# Reading a helical surface: a binder for group 1 truncated hemoglobin

## The covered surface

The target was group 1 truncated hemoglobin, a small heme protein. The binder covered a mostly helical surface running from Asn82 to Asp114, with Arg8 at its margin. This surface is mixed. Ile85, Ile93, Ile99, Ala100, Leu106, Ala107 and Ile108 offer greasy patches; Gln89, His103 and Asn111 offer polar groups; Glu110 and Asp114 carry negative charge close to the positive Arg113.

Target sequence: MADSLYERLGGHSTLFEAMHRLYEKMQKHPKISHYFENMDIESLTRKQVSFMTRAFGGSPPKEARSLKEIHDNLGISNHDFNVLISLMQETLIEMGIEIATQHEVLAIIENARDDIVKN

The binder was a minibinder of 94 residues. Its helices 1 and 4 supplied most of the contacts, and helix 5 and the C-terminal tail reached the Gln89 side.

Starting binder sequence: SEKLEEKKKEVYLKALKAVKNLLLKSPNPNKELIDSFMKELSELVEKNASEEEIDELFEKYRKKSDSEMASFIRYLRRIYYELFVDGKYEKYFQ

Co-folded model of the target and the binder:
Amino acid sequence: MADSLYERLGGHSTLFEAMHRLYEKMQKHPKISHYFENMDIESLTRKQVSFMTRAFGGSPPKEARSLKEIHDNLGISNHDFNVLISLMQETLIEMGIEIATQHEVLAIIENARDDIVKN
Amino acid sequence: SEKLEEKKKEVYLKALKAVKNLLLKSPNPNKELIDSFMKELSELVEKNASEEEIDELFEKYRKKSDSEMASFIRYLRRIYYELFVDGKYEKYFQ
């Protein structure tokens, strides 16, 4: 059964391409590029693909640090997160992802907002 | 145009279906709340309900929701405004 969001999105190769494009866009974006100044996009892409594979397949992390713990020290604002959402949507459109699948991906990312944005 | 407005509804109803599927896959979904929200929202959209009626529905269900459902309602609210209120709909027809 190819019913998981991960599989419907196109599996590892599609997810890798989407995350890589997203990080390249973020690295060039004037409001948020500073978060990525000394970062290896390839390494970030691999780590994020691994995390998102589980999120889109419906398997919750068991003993992993939460998104909140990972992001607490970064100072990410709601404005920064809105930029992320917009760039992800742009990426999915450019890759020709069907609109229904775009909604699933973006809704899942919106659900992560409160764990990522610093309070 | 009427054709454009029907296309906007089609896009929005796909967003509803996507969110409904995500909510129902939760470990302990409140199926009755999810079903009533989706039914009421789709009915208002289909009848071209006013922005005020739609906002009241969003607030009614946000107040009854856990954090996960509230986040998905926030997503559906943003898509509604982009499609029907703010004129930012062209990206949905690429």

Everything reported here, structures and binding effects alike, was calculated by a model, and nothing was measured at the bench. The starting design served as the first current lead, and each variant was built on the current lead of its moment.

## The Gln89 edge

The first variant carried K91H, in helix 5 of the binder. It was predicted to weaken binding. Lys91 had hydrogen-bonded to target Gln89 and lain against it. His91 kept both contacts and added one with Ile93, but the binder's terminal Gln94 lost its own contact with Ile93. The shorter, bulkier ring may have displaced the tail, though the contacts were so nearly balanced that they explain the drop only in part. The current lead kept Lys91.

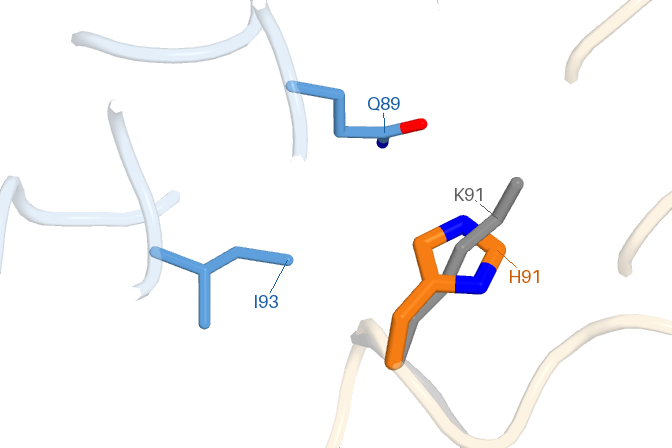
K91H on the binder, with the old side chain in gray, the new one in orange and target residues Gln89 and Ile93 in blue. Here and below, any dashes link polar atoms that lie close in one sampled model; a bond that most other predictions lack is treated as absent in the text.

## The Ala107 to Asn111 face

The next variant joined three mutations, L22P/F72M/R78G, in helices 1 and 4. Predicted affinity decreased sharply, and the model found no dependable placement for the altered binder. In the current lead, Leu22 rested on Glu104 and Ile108, Phe72 on Ala107 and Asn111, and Arg78 formed a salt bridge with Glu110. Proline is poorly tolerated inside helices, and glycine has no side chain with which to hold Glu110, so either could have contributed; the three changes were not separated. The current lead stayed as it was.

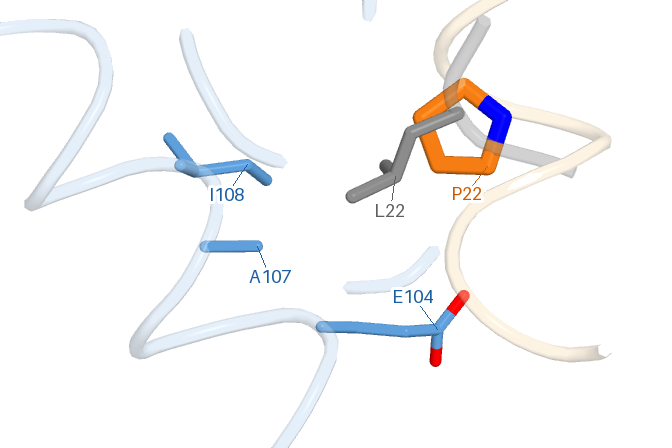
L22P laid onto the earlier design's pose, with target residues Glu104, Ala107 and Ile108.

F72Y/K91L came next, pairing a helix 4 change with a second substitution at position 91. The modelled interaction was essentially unchanged. Tyr72 still touched Ala107 but not Asn111. Leu91 gave up the hydrogen bond to Gln89 while resting on Gln89, Glu90 and Ile93. Elsewhere, the binder's Arg74 gained a salt bridge with Asp114, and Tyr75 lost its packing against His103. These gains and losses may have cancelled out. Neither mutation was carried forward.

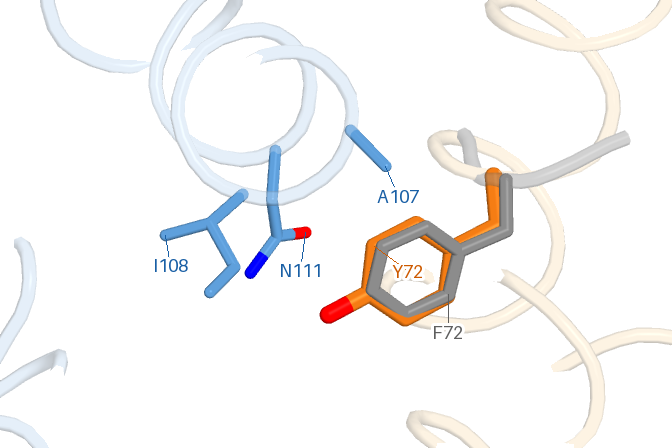
F72Y on the binder, with target residues Ala107, Ile108 and Asn111.

In A18Y/F72Y, the same tyrosine in helix 4 was combined with a much larger residue in helix 1. This variant was predicted to weaken binding severely, with no trustworthy arrangement at the interface. Ala18 had sat against His103 and Glu104, where a small side chain fitted. Because F72Y had just appeared in a variant that held its level, the bulk of Tyr18 is the likelier source of trouble, though that remains an inference. The current lead still had Ala18 and Phe72.

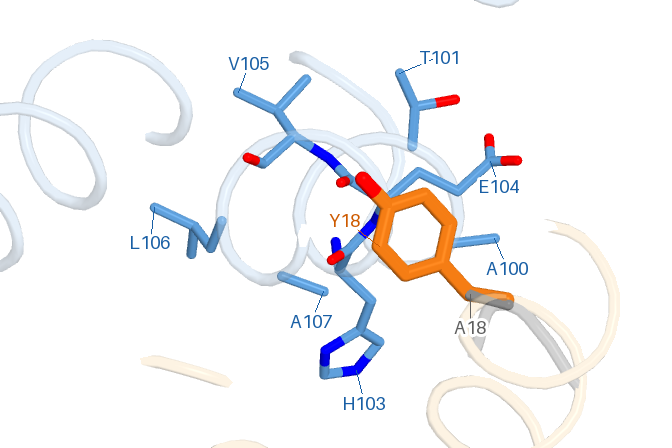
A18Y laid onto the earlier design's pose, with target residues Ala100, Thr101, His103, Glu104, Val105, Leu106 and Ala107.

S71K was tested alone, in helix 4. The modelled interaction became much weaker. Ser71 had touched Asn111, and Lys71 did so too. What changed was its neighbor: the binder's Arg74 stopped packing on Glu110, although it gained a salt bridge with Asp114. A long, positively charged side chain beside Arg74 probably disturbed an arrangement that the small, neutral serine had left alone. Ser71 was retained.

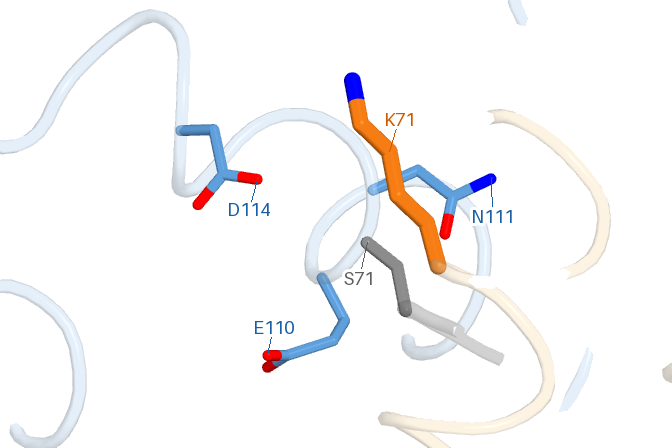
S71K on the binder, with target residues Glu110, Asn111 and Asp114.

E56A/F72Y then brought Tyr72 back alongside a change in helix 3. Predicted affinity increased. Tyr72 kept the contacts of Phe72 with both Ala107 and Asn111, its ring suiting the alanine and its added hydroxyl being compatible with a polar neighbor. Position 56 had no steady contact with the target before or after, so the interface does not show what E56A contributed, and the gain belongs to the pair. Both mutations entered the current lead.

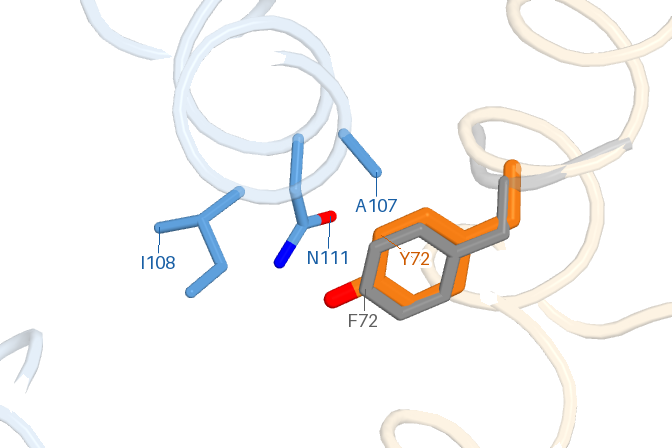
F72Y on the binder, with target residues Ala107, Ile108 and Asn111.

A18G/E68R returned to the alanine in helix 1 and added a charge reversal in helix 4. It was predicted to weaken binding drastically, and the model no longer placed the interface with any certainty. Ala18 had rested on His103 and Glu104; Glu68 had made only marginal contact with Asn111. Glycine removes the methyl group that met the target and also tends to loosen helices, which may have mattered, but E68R changed at the same time. The current lead was left untouched.

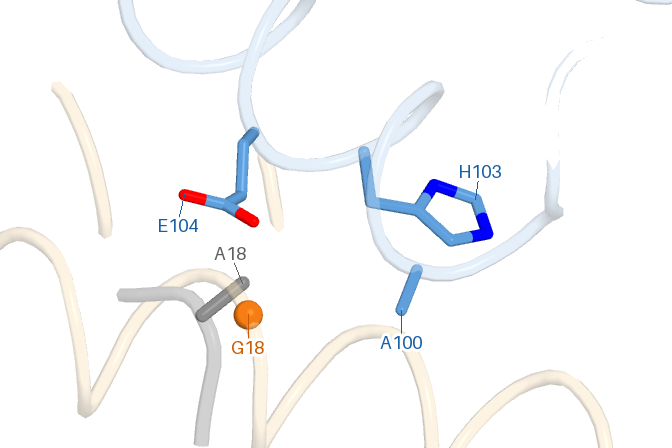
A18G on the binder, with target residues Ala100, His103 and Glu104.

## The Ala100 to His103 patch

K14V, a single mutation in helix 1, came next. The modelled interaction got stronger. Lys14 had lain along Ile99, whereas Val14 packed on Ala100. A compact, greasy side chain probably suits this nonpolar spot better than a long, charged one. As the only change made, K14V can be credited with the gain, and it joined the current lead.

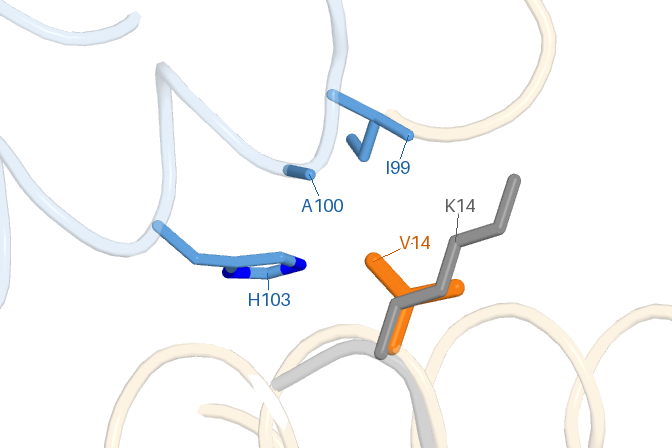
K14V on the binder, with target residues Ile99, Ala100 and His103.

Y75F/Y92H altered two tyrosines, one in helix 4 and one in helix 5. Predicted affinity fell steeply, and no reliable pose emerged. Tyr75 had been among the busiest binder residues, hydrogen-bonding to His103 and packing on His103, Leu106, Ala107 and Glu110. Tyr92 had hydrogen-bonded to Gln89 and packed on His103. Phenylalanine keeps the ring but lacks the hydroxyl, so loss of the His103 hydrogen bond is a plausible factor; the share due to Y92H cannot be told apart. Both tyrosines stayed in the current lead.

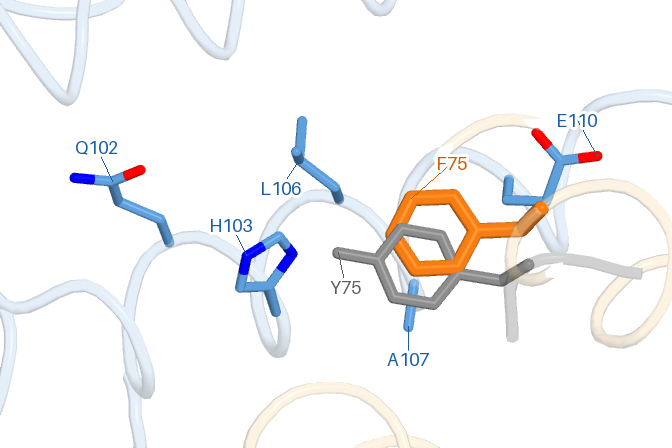
Y75F on the binder, with target residues Gln102, His103, Leu106, Ala107 and Glu110.

## The Glu110 charge cluster

R74H replaced one arginine in helix 4. It was predicted to weaken binding greatly, again without a confident interface. Arg74 had held Glu110 in three ways: a salt bridge, a hydrogen bond to its backbone, and packing. It did so despite lying near the like-charged Arg113. Histidine is shorter and often uncharged, so it probably could not replace that hold. Arg74 remained in the current lead.

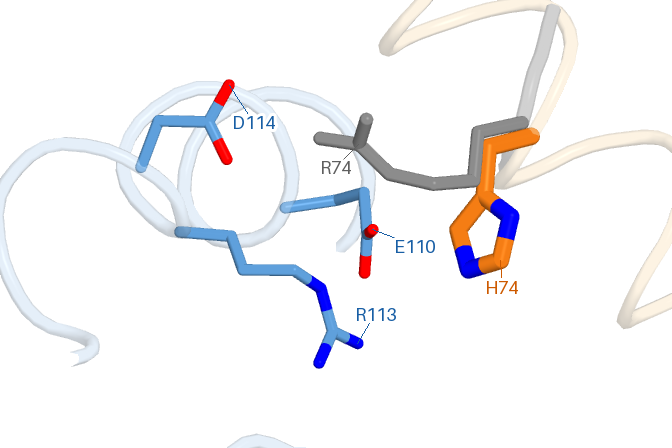
R74H on the binder, with target residues Glu110, Arg113 and Asp114.

E82N changed a helix 4 residue that did not steadily touch the target. The variant came out weaker in the modelled ranking. Asn82 of the binder made no steady contact either, but Tyr92 lost its hydrogen bond to Gln89. That loss may have played a part, acting at a distance from the mutation; the contacts give no fuller account. The current lead kept Glu82.

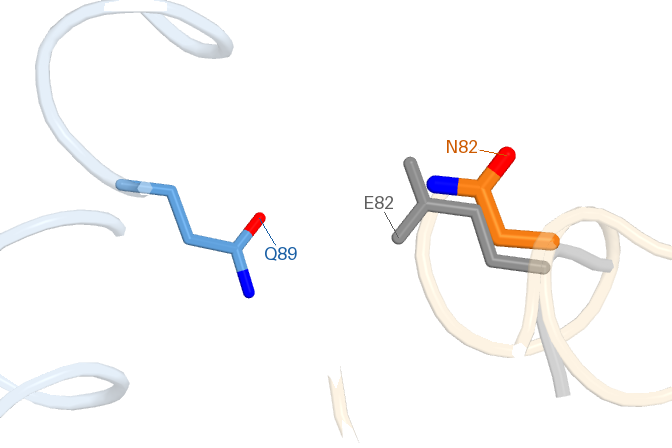
E82N on the binder, with target residue Gln89.

R78Y/I79L altered two adjacent helix 4 positions. A severe loss of affinity was predicted, and the binding arrangement could not be resolved. Arg78 had formed a salt bridge with Glu110, and Ile79 had packed on His103. Tyrosine is neutral and cannot supply that salt bridge, a likely handicap, but the effect of I79L was not isolated. Neither mutation was adopted.

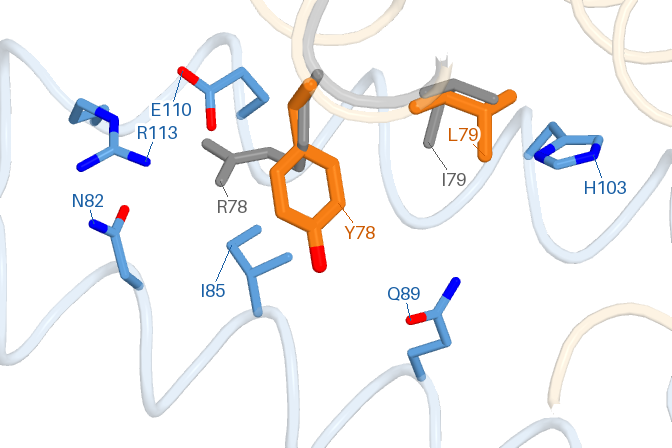
R78Y and I79L on the binder, with target residues Asn82, Ile85, Gln89, His103, Glu110 and Arg113.

A18N/R74Y paired the helix 1 alanine with the arginine facing Glu110. Predicted binding was much weaker, with the interface left undefined. Ala18 had packed on His103, and Arg74 had kept its threefold hold on Glu110. Tyrosine lacks the positive charge needed for the salt bridge, which probably hurt, while the larger, polar Asn18 may have added to the damage. The current lead continued with Ala18 and Arg74.

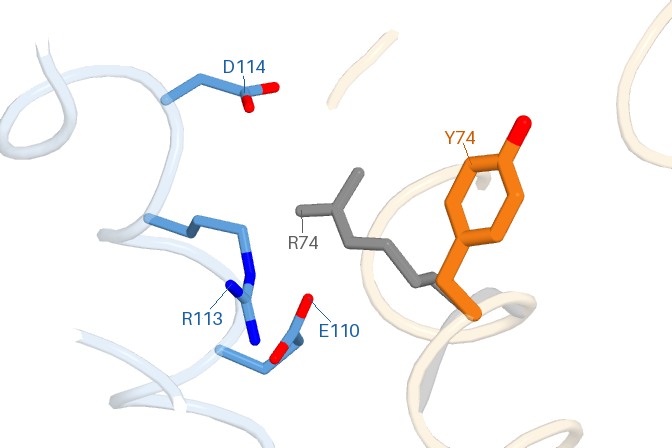
R74Y laid onto the earlier design's pose, with target residues Glu110, Arg113 and Asp114.

## From Asn82 and Ser86 across to Asn111

E6Q/E68L/I79V combined one mutation in helix 1 with two in helix 4. Together they were predicted to strengthen binding. Gln6, like Glu6, had no steady contact. Leu68 touched Asn111 only marginally, as Glu68 had, and Val79 preserved the packing on His103. The clearest shift was at the unmutated Arg78, which exchanged its salt bridge with Glu110 for hydrogen bonds to Asn82 and Ser86. Tyr92 lost its hydrogen bond to Gln89, so that loss did not rule out a gain. The new bonds may have helped, but no single mutation can be credited. All three were carried into the current lead.

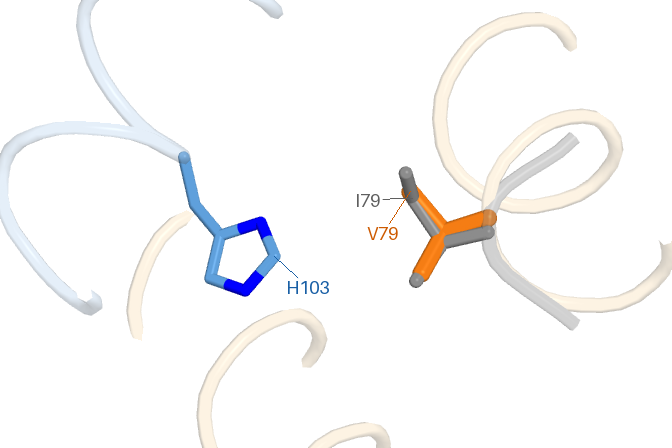
I79V on the binder, with target residue His103.

R78W then tested the rearranged arginine. Predicted affinity stayed about level. Arg78 had hydrogen-bonded to Asn82 and Ser86 and packed on Ile85; Trp78 kept only the Ile85 contact, and Gln94 lost its contact with Ile93. A large aromatic surface, together with removal of a positive charge near Arg113, may have made up for the missing hydrogen bonds. The current lead kept Arg78.

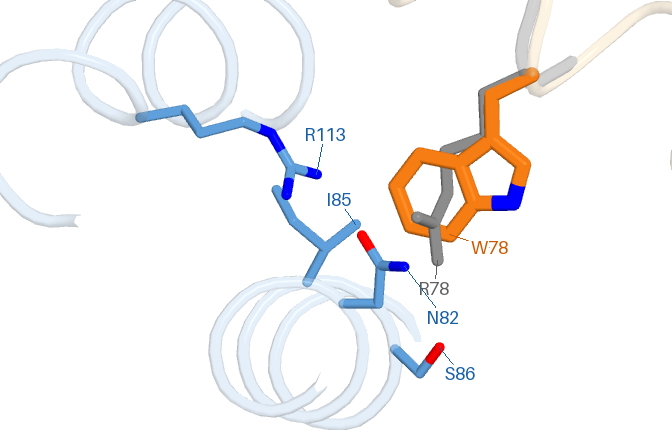
R78W on the binder, with target residues Asn82, Ile85, Ser86 and Arg113.

L22M/L68R changed helices 1 and 4 together. The modelled interaction became far weaker, and the binder shifted on the target. Leu22 had packed on Glu104 and Ile108, but Met22 met Asn111 instead. Arg68 gained a hydrogen bond to Asn111, while Ser71 lost both its hydrogen bond to and its packing on that residue. The new polar contact evidently did not compensate for the wider rearrangement, whose cause cannot be assigned to either mutation. The current lead was unchanged.

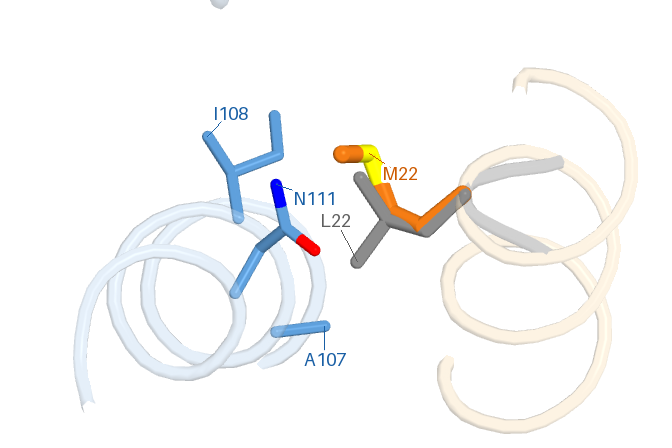
L22M with the old binder laid onto the new pose, and target residues Ala107, Ile108 and Asn111.

## The assembled interface

The best design overall was therefore the lead that emerged from E6Q/E68L/I79V, which also carried E56A, F72Y and K14V. Its predicted improvement over the starting design was large, and its modelled interface was confident.

Final binder sequence: SEKLEQKKKEVYLVALKAVKNLLLKSPNPNKELIDSFMKELSELVEKNASEEEIDALFEKYRKKSDSLMASYIRYLRRVYYELFVDGKYEKYFQ

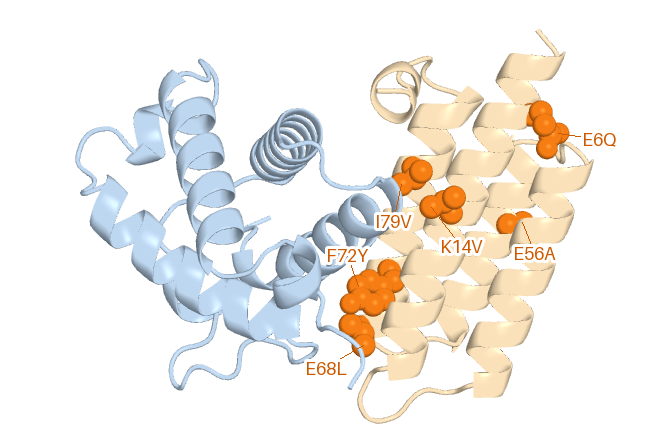
The whole final complex, with the target in pale blue, the binder in pale orange and the side chains that differ from the start as orange spheres.

## What this surface wants from a binder

The predictions favor a positive, well-anchored residue at binder position 74, facing Glu110 and Asp114: histidine alone was sharply worse, and tyrosine failed in a pair. They also favor tyrosine at 75, where an aromatic ring and a hydroxyl both meet the target, though its replacement was tested only alongside a change at Tyr92.

Near His103, small side chains look preferable. Alanine at 18 outlasted tyrosine, glycine and asparagine, each tested with a partner, and valine at 79 belonged to a favorable combination. Valine at 14 has the clearest support, as a lone change beside Ala100. Leucine at 22 suits Ile108, with the caution that proline and methionine there were tried only in combinations.

Around Asn111, a small, neutral serine at 71 is favored over lysine. Tyrosine at 72 is compatible with strong predicted binding, but its own benefit is unproven. Arginine at 68 appeared in two much weaker variants, never alone. Position 78 is more flexible: arginine and tryptophan ranked alike in the later lead, while glycine and tyrosine appeared only in failing combinations. At Gln89, lysine at 91 is preferred to histidine, and leucine was tolerated alongside F72Y.

The main things to avoid are extra bulk at 18, added positive charge at 71 and loss of the arginine at 74. Residues away from the surface deserve care too, since E82N was predicted to weaken binding without any steady target contact of its own.